Changing an antibody Fv against a bacterial thioredoxin-dependent peroxiredoxin

The binder covers a surface of this bacterial thioredoxin-dependent peroxiredoxin made of the N-terminal segment, a strand with neighbouring loops, and the C-terminal helix. The heavy chain lies over the N-terminus and the far end of the strand, while the light chain spans strand and helix. Every structure and binding outcome here comes from computation rather than experiment.

Target: MLQIGDQAPDFTLKTTTGDSFRLSEQRGQRAIVLYFYPKDDTPGCTAEACSFRDQYQDFQDLGAEVVGVSSDSEASHQKFTQKHRLPFPLLADVGGQVRKLYEVPRALLGLLPGRVTFVIDKEGMIRYIFNSMNRATDHVETAKKVLAELNQA

Starting binder: VH: EVQLVESGGGVVQPGRSLRLSCAASGFGDGVYRDHWVRQAPGKGLEWVAVISKNGRNIYYADSVKGRFTISRDNSKSTLYLQMNNLRAEDTAVYYCARSEILEVPDSSGRLLSIFYWGQGTLVTVSS VL: QSVLTQPPSVSAAPGQKVTISCSGSSSNIGLFGVSWYQQLPGTAPKLLIYDNSNRPSGIPDRFSGSKSGTSATLGITGLQTGDEADYYCGTWDLRLFGYVFGGGTKLTVL

Predicted complex (target, then binder):
């Protein structure tokens, strides 16, 4: 099971524009808020994405990029992004292989993909893990708190 | 049933080296990290180092960085602490300890509590 | 400072209640669950409380824990002479990237 202090496993997934996103290429450039969510355009996932959107400037000011991951298609992500004007990339983990690599547990007795946020520092190390299915917007507030602490000198 | 047993403590002169061992027995498979924690005579607990089960994630307290090395041999269920350039302030009882990592709903940072402790081994650094 | 602060000592009579405080910061207690450890004289530490308020198997319910903001509290009711020990709080620290303990509290049962 991935833990605080583990190197974040590398992966490559496609963004909404068809470009490739590779996690290891972000190392040295910025922190990453990597959040896994169950499904596009559901109430909890919409609230989470919109809260990341509404606070996106704060994440940029903290030297971080926000990256969302679900098993929805690129086309679904494009619609979700456009509908809610999301300023950050969504990655298509079709087949759920990256979710498995990150050991994101299923929720509701295996009925749903889980909701987990990883805060990954500039060196690629996992600094915090927050797992909550029902407290969807707390993922955003927790990630901000962690990044603020990491930026204090 | 579960047990952590330290060995290798003793009296050494400043500047010398010493290697501690910790034998783990009775544990099942699980997600855990192993620690060294020390306690100087009459003083409190001081965390020294941690190593993950697979050996790939290692962290040290600032007071020992560059001098101490934590390692493990999973085929022998043994944890090690190599202590180089020992100083008088390293005099302490050294405990081997194991934390379990638990995934709890609504949890923050997966649990890092130290569930198991050995009996300790005394290291005295004296001329 | 990110060091966890505990009172150096507390005392009470058998049958009474005490509380032991642990004061930390937003980089430790504010983000991570707090554990409490009991160290009886001449023995290794033992886990009393994990994740702020949970008791491992075998720990009686007269031991309790809580957390508010960046502070944690251990409560002990129905004090017994066998509770005379040193008590430590502990948790992870995000900025130090390591585990930290409080300085310890000596409980005397008079």
């Amino acid at each position: 099971m991935l833990q605080i202090g583990d190197q974040a496993p590398d992966f490559t997934l496609k963004t909404t524009t068809g470009d490739s996103f590779r996690l290891s290429e972000q190392r040295g450039q910025r922190a990453i808020v990597l959040y896994f969510y169950p499904k596009d355009d559901t109430p909890g996932c919409t609230a989470e994405a919109c809260s990341f959107r509404d606070q996106y400037q704060d994440f940029q000011d903290l030297g971080a990029e926000v990256v969302g991951v679900s098993s929805d298609s690129e086309a679904s992500h494009q619609k979700f992004t456009q509908k809610h004007r999301l300023p950050f990339p969504l990655l298509a983990d079709v087949g759920g292989q990256v979710r498995k690599l990150y050991e994101v547990p299923r929720a509701l007795l295996g009925l749903l993909p889980g909701r987990v946020t990883f805060v990954i520092d500039k060196e690629g190390m996992i600094r915090y893990i927050f797992n909550s299915m029902n407290r969807a917007t707390d993922h955003v507030e927790t990630a901000k708190k962690v990044l603020a602490e990491l930026n204090q000198a | 049933e579960v047990q952590l047993v330290e060995s290798g403590g003793g009296v050494v002169q400043p500047g010398r080296s010493l290697r501690l061992s910790c034998a783990a027995s009775g544990f099942g498979d699980g997600v855990y990290r192993d620690h060294w924690v020390r306690q100087a005579p009459g003083k409190g607990l001081e965390w020294v180092a941690v190593i993950s089960k697979n050996g790939r994630n290692i962290y040290y307290a600032d007071s020992v960085k560059g001098r101490f090395t934590i390692s493990r041999d999973n085929s022998k269920s043994t944890l090690y602490l190599q202590m180089n350039n020992l100083r008088a302030e390293d005099t302490a009882v050294y405990y081997c300890a194991r934390s379990e990592i638990l995934e709890v709903p609504d949890s923050s940072g997966r649990l890092l509590s130290i569930f198991y402790w050995g009996q300790g081994t005394l290291v005295t650094v004296s001329s | 400072q990110s060091v966890l602060t505990q009172p150096p000592s507390v005392s009470a009579a058998p049958g009474q209640k005490v509380t032991i405080s642990c004061s930390g910061s937003s980089s430790n207690i504010g983000l991570f669950g707090v554990s409490w450890y009991q160290q009886l004289p001449g023995t290794a530490p033992k886990l009393l409380i994990y994740d702020n308020s949970n008791r491992p198997s075998g720990i009686p319910d007269r031991f309790s824990g809580s957390k508010s903001g960046t502070s944690a509290t251990l409560g002990i009711t129905g004090l017994q002479t066998g509770d005379e020990a040193d008590y430590y709080c502990g948790t992870w620290d995000l900025r130090l990237f390591g585990y930290v303990f409080g300085g310890g509290t000596k409980l005397t049962v008079l």

Residues are numbered sequentially along each chain, not by an antibody convention. Each step modifies the reference, the best design so far, initially the starting binder.

Step 1. Light-chain leucine 31 goes to tryptophan and phenylalanine 97 to aspartate. The leucine packs against target Tyr128 and Val146, the phenylalanine against target Ile4, Gly5 and Arg127. Carrying both changes, the modelled complex appears far less stable than the reference. No reliable pose emerges, so I can only suspect crowding by tryptophan or a charge stranded on a partly nonpolar surface.

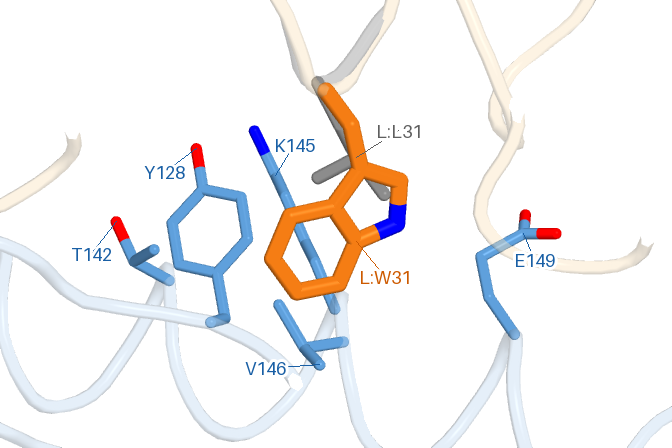
Light-chain leucine 31 to tryptophan, overlaid on the earlier pose near target Tyr128 and Val146, with the old side chain gray, the new orange and target residues blue. Each close-up shows one of several predicted models, with close polar atoms joined by dashes; the discussion ignores those that don't recur across predictions.

Step 2. Heavy-chain isoleucine 101, resting on target Gln3, becomes tryptophan. Light-chain leucine 94, nestled among target Arg127, Val146, Glu149 and Leu150, becomes lysine. With these changes, the binder's predicted hold loosens greatly. The pose is uncertain; lysine may suit that largely hydrophobic niche poorly, though the tryptophan could also be responsible.

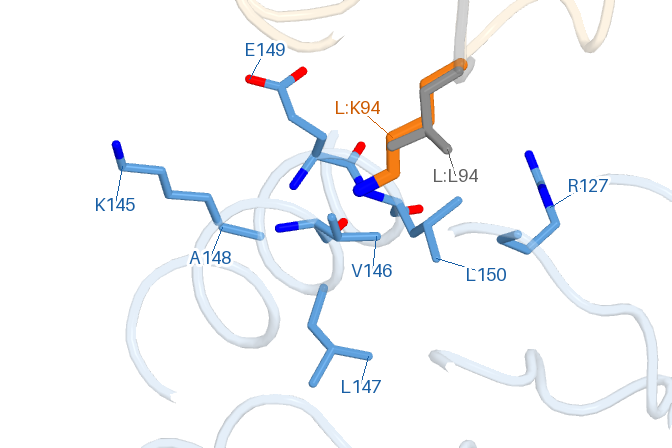
Light-chain leucine 94 to lysine, overlaid on the earlier pose near target Arg127, Val146 and Leu150.

Step 3. Heavy-chain serine 52 and proline 105 both go to arginine. The serine has no lasting contact, and the proline only grazes target Asn131. According to the prediction, this variant binds better than the reference, and replaces it. Arg52 forms a salt bridge with target Asp6 and a hydrogen bond to the target Met1 backbone, while Arg105 stays peripheral. Reaching that acid probably explains the gain, although the changes are not separated.

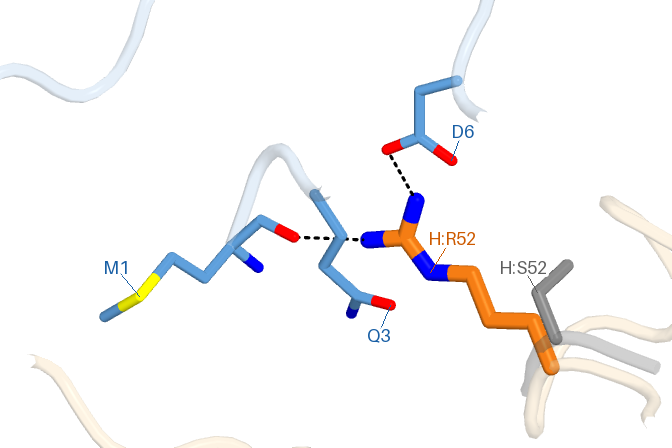
Heavy-chain serine 52 to arginine, with target Met1, Gln3 and Asp6.

Step 4. Heavy-chain arginine 33 goes to glutamine and arginine 110 to tyrosine. Arg33 engages target Gln3 and Asp6; Arg110 lies against target Met1 and Ile129 and hydrogen-bonds to the target backbone at Leu2, Tyr102 and Glu103. Carrying this pair, the computed complex appears less stable than the reference. Gln33 still bonds to Gln3 but loses the salt bridge. Tyr110 packs on target Gln3, Ile4 and Ile129, which apparently cannot repay the lost polar interactions.

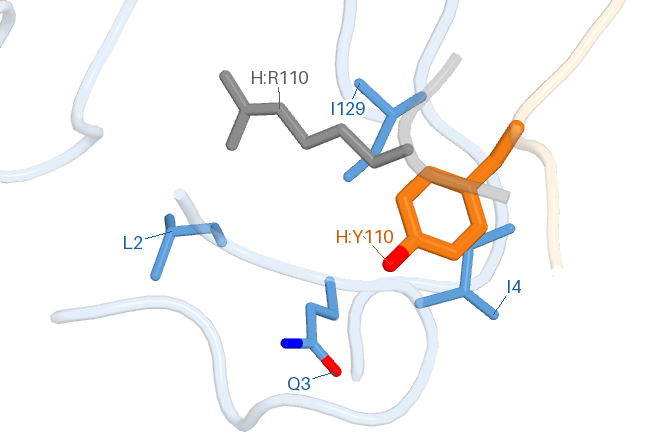
Heavy-chain arginine 110 to tyrosine near target Gln3, Ile4 and Ile129, with the old binder overlaid on the new pose.

Step 5. Heavy-chain leucine 102, which has no steady contact, becomes valine, and the backbone-binding arginine 110 again becomes tyrosine. With these changes, the modelled hold loosens sharply. Val102 remains unengaged, and Tyr110 keeps only the packing on target Ile129. The missing backbone bonds are the likely cost, though valine may also reshape the loop.

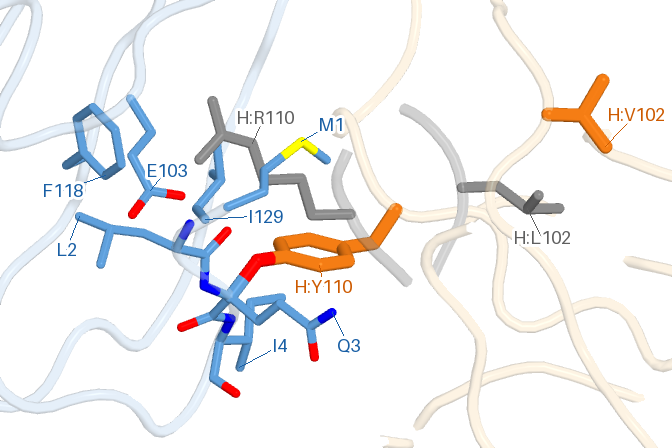
Heavy-chain arginine 110 to tyrosine and leucine 102 to valine, with target Met1, Leu2, Glu103 and Ile129.

Step 6. Light-chain serine 26, hydrogen-bonded to target Glu149, goes to valine, and tryptophan 92, which brushes target Ile4, goes to tyrosine. The prediction has this variant binding better, and it becomes the reference. Val26 packs against target Lys145 and Glu149, while Tyr92 makes no steady contact here. Covering the aliphatic stems of those charged residues may be worth more than an exposed hydrogen bond, but the smaller ring at 92 could contribute.

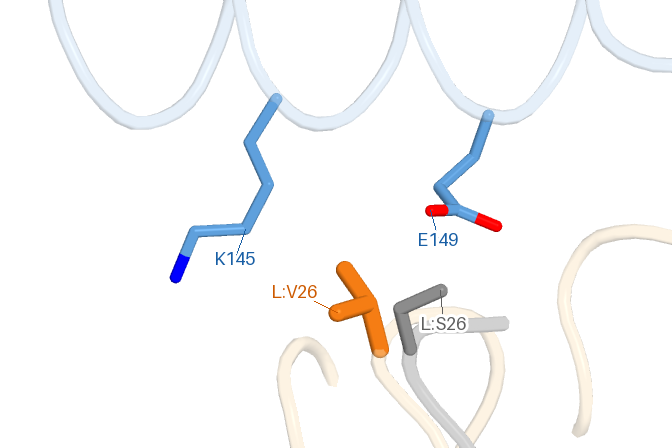
Light-chain serine 26 to valine, with target Lys145 and Glu149.

Step 7. Heavy-chain serine 107, just touching target Phe130 and Asn131, becomes valine. Light-chain leucine 31, against target Tyr128, Lys145 and Val146, becomes histidine. Carrying both, the predicted complex appears much less stable than the reference, with no dependable pose. As with tryptophan, a ring may fit poorly where leucine sits, though the valine is not cleared.

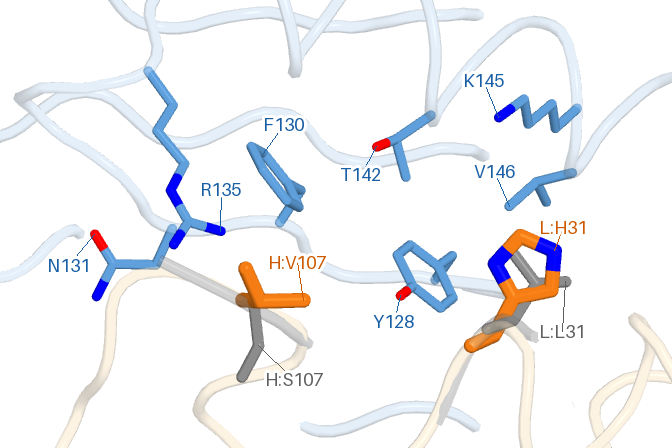
Light-chain leucine 31 to histidine and heavy-chain serine 107 to valine, with target Tyr128, Phe130, Asn131 and Val146.

Step 8. Heavy-chain serine 108, which lies against target Tyr128, goes to tryptophan. With this change alone, the computed hold loosens. The indole finds target Ile4 and Ile129 instead, while heavy-chain Glu103 and Asp106 lose their hydrogen bonds to target Asn131. Its bulk seems to push CDR-H3 out of register.

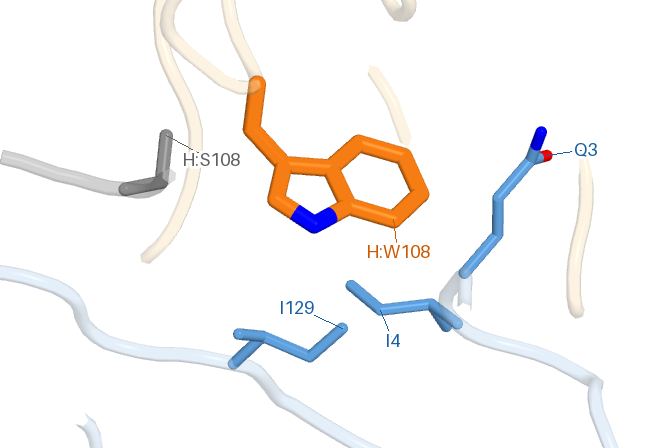
Heavy-chain serine 108 to tryptophan near target Ile4 and Ile129, with the old binder overlaid on the new pose.

Step 9. Heavy-chain tyrosine 59, bonded to the target Gly5 backbone, becomes arginine, and valine 104, skimming target Asn131, becomes leucine. This variant is predicted to bind about as well as the reference, which stays. Arg59 finds no stable partner and Leu104 remains marginal. Heavy-chain Arg33 regains a salt bridge with target Asp6, perhaps offsetting the lost bond.

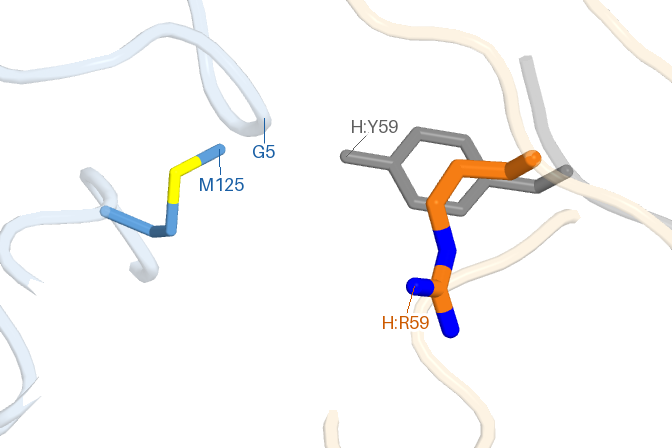
Heavy-chain tyrosine 59 to arginine, with target Gly5 and Met125.

Step 10. Heavy-chain tyrosine 59, again bonded to target Gly5, goes to serine, and light-chain glycine 30, at the edge of target Lys145, goes to proline. Carrying these changes, the modelled complex appears less stable than the reference. Neither new residue holds a contact, and light-chain Val26 and Leu31 come away from Lys145. Since step 9 tolerates losing the tyrosine, I suspect proline distorts CDR-L1.

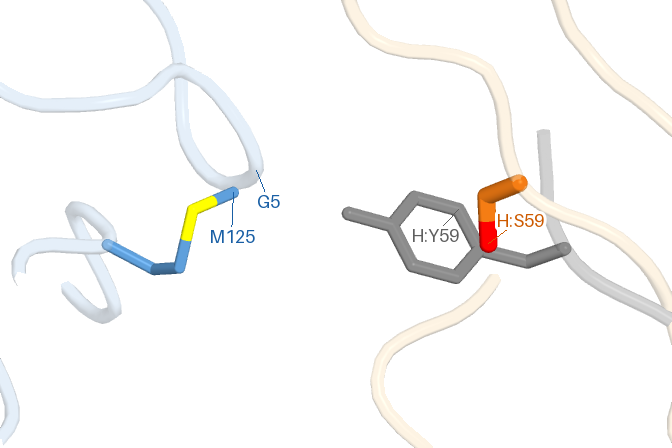
Heavy-chain tyrosine 59 to serine, with target Gly5 and Met125.

Step 11. Light-chain leucine 94, between target Arg127 and the helix, and phenylalanine 97, now against target Met125 and Arg127, both become arginine. With this pair, the predicted hold loosens drastically. No convincing pose remains to inspect, but added positive charge beside Arg127, with leucine's packing gone, is a plausible cause.

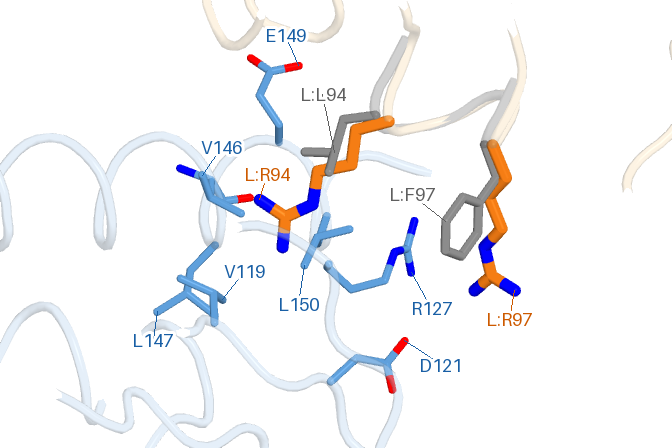
Light-chain leucine 94 and phenylalanine 97 to arginine, overlaid on the earlier pose near target Arg127, Val146 and Leu150.

Step 12. Heavy-chain aspartate 106 goes to serine. The aspartate pairs backbone to backbone with target Asn131, hydrogen-bonds to target Ser132 and rests against target Arg135. According to the prediction, the variant binds worse than the reference. Serine keeps none of these contacts, and heavy-chain Ser108 and Gly109 also let go of the strand. The carboxylate probably anchors this whole stretch.

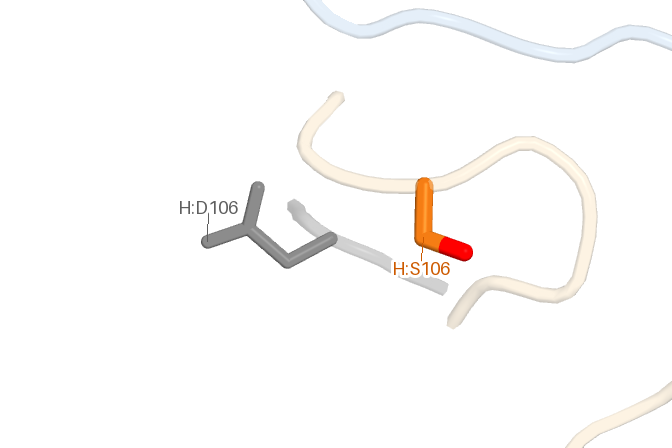
Heavy-chain aspartate 106 to serine, with the old binder overlaid on the new pose and no target residue close enough to draw.

Step 13. Heavy-chain arginine 52, paired with target Asp6, returns to serine, and arginine 110, bonded to the target backbone, becomes phenylalanine. Carrying both changes, the computed complex appears far less stable than the reference. Ser52 loses contact; Phe110 packs on target Gln3, Ile4 and Ile129 without hydrogen bonds. Again, aromatic packing seems a poor substitute for arginine, though both losses may count.

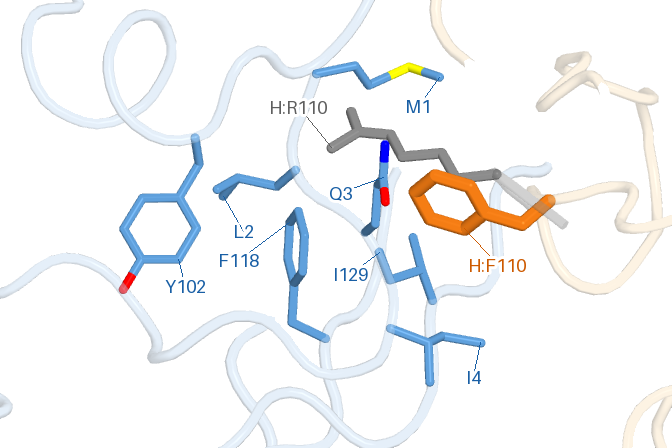
Heavy-chain arginine 110 to phenylalanine, with target Gln3, Ile4 and Ile129.

Step 14. Light-chain phenylalanine 97, against target Met125 and Arg127, goes to leucine. With this single change, the modelled hold tightens, giving a new reference. Leucine only brushes those residues, while heavy-chain Val31 regains contact with target Met1. The local contacts do not explain the gain; a smaller hydrophobe may let the binder settle better.

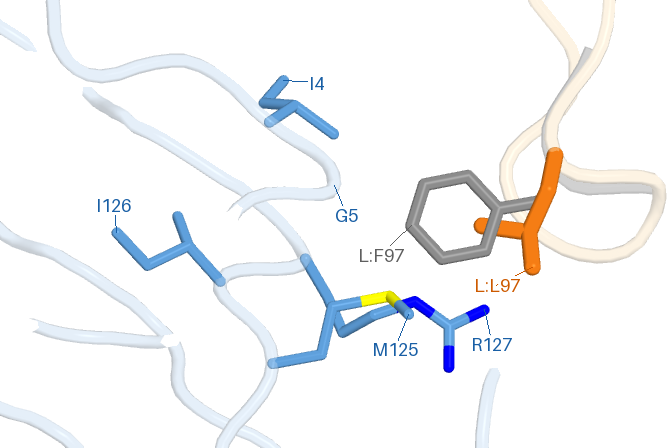
Light-chain phenylalanine 97 to leucine, with target Met125 and Arg127.

Step 15. Heavy-chain arginine 52, engaging target Met1, Gln3 and Asp6, becomes tyrosine. Light-chain leucine 94, against target Arg127, Val146 and Leu150, becomes asparagine. The prediction has this variant binding far worse than the reference. Tyr52 bonds to the target Ile4 backbone but cannot form the salt bridge, and Asn94 keeps only its backbone bond to Arg127. Lost charge pairing and lost hydrophobic packing probably both matter.

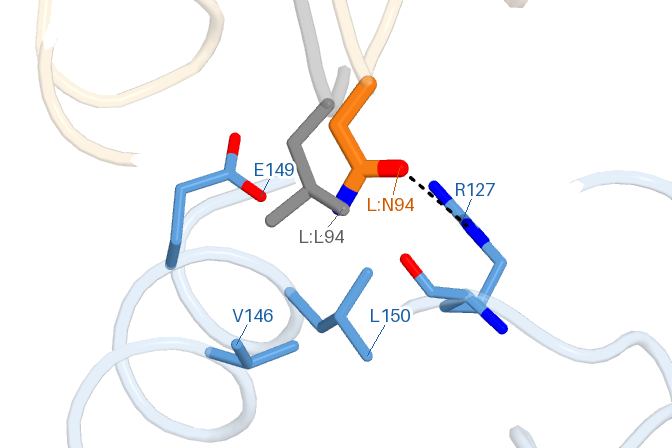
Light-chain leucine 94 to asparagine, with target Arg127, Val146 and Leu150.

The best design is that of step 14, predicted to bind far better than the start, with a confidently modelled interface. It carries heavy-chain Arg52 and Arg105 and light-chain Val26, Tyr92 and Leu97.

Final binder: VH: EVQLVESGGGVVQPGRSLRLSCAASGFGDGVYRDHWVRQAPGKGLEWVAVIRKNGRNIYYADSVKGRFTISRDNSKSTLYLQMNNLRAEDTAVYYCARSEILEVRDSSGRLLSIFYWGQGTLVTVSS VL: QSVLTQPPSVSAAPGQKVTISCSGSVSNIGLFGVSWYQQLPGTAPKLLIYDNSNRPSGIPDRFSGSKSGTSATLGITGLQTGDEADYYCGTYDLRLLGYVFGGGTKLTVL

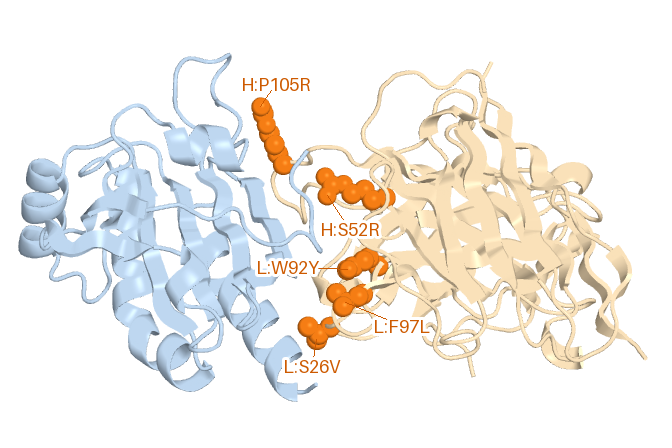
The whole final complex, target pale blue and binder pale orange, with side chains that differ from the start as orange spheres.

The predictions favor a polar grip from the heavy chain. Arg52 reaches target Asp6, Arg33 bonds to target Gln3, and Arg110 ties down the target backbone at Leu2, Tyr102 and Glu103. Heavy-chain Asp106 and a small residue at 108 appear to keep CDR-H3 aligned with target Ile129 to Ser132.

From the light chain, they favor modest aliphatic side chains: Leu31 and Leu94 over target Tyr128, Arg127, Val146 and Leu150, Val26 against the helix, and Leu97 beside target Met125. They disfavor aromatics at heavy-chain 110, bulk at heavy-chain 108, rings at light-chain 31, proline at light-chain 30, polar residues at light-chain 94 and charge at light-chain 97. Only the preferences at heavy-chain 106 and 108 and for leucine at light-chain 97 rest on single changes; the others are inferred from pairs.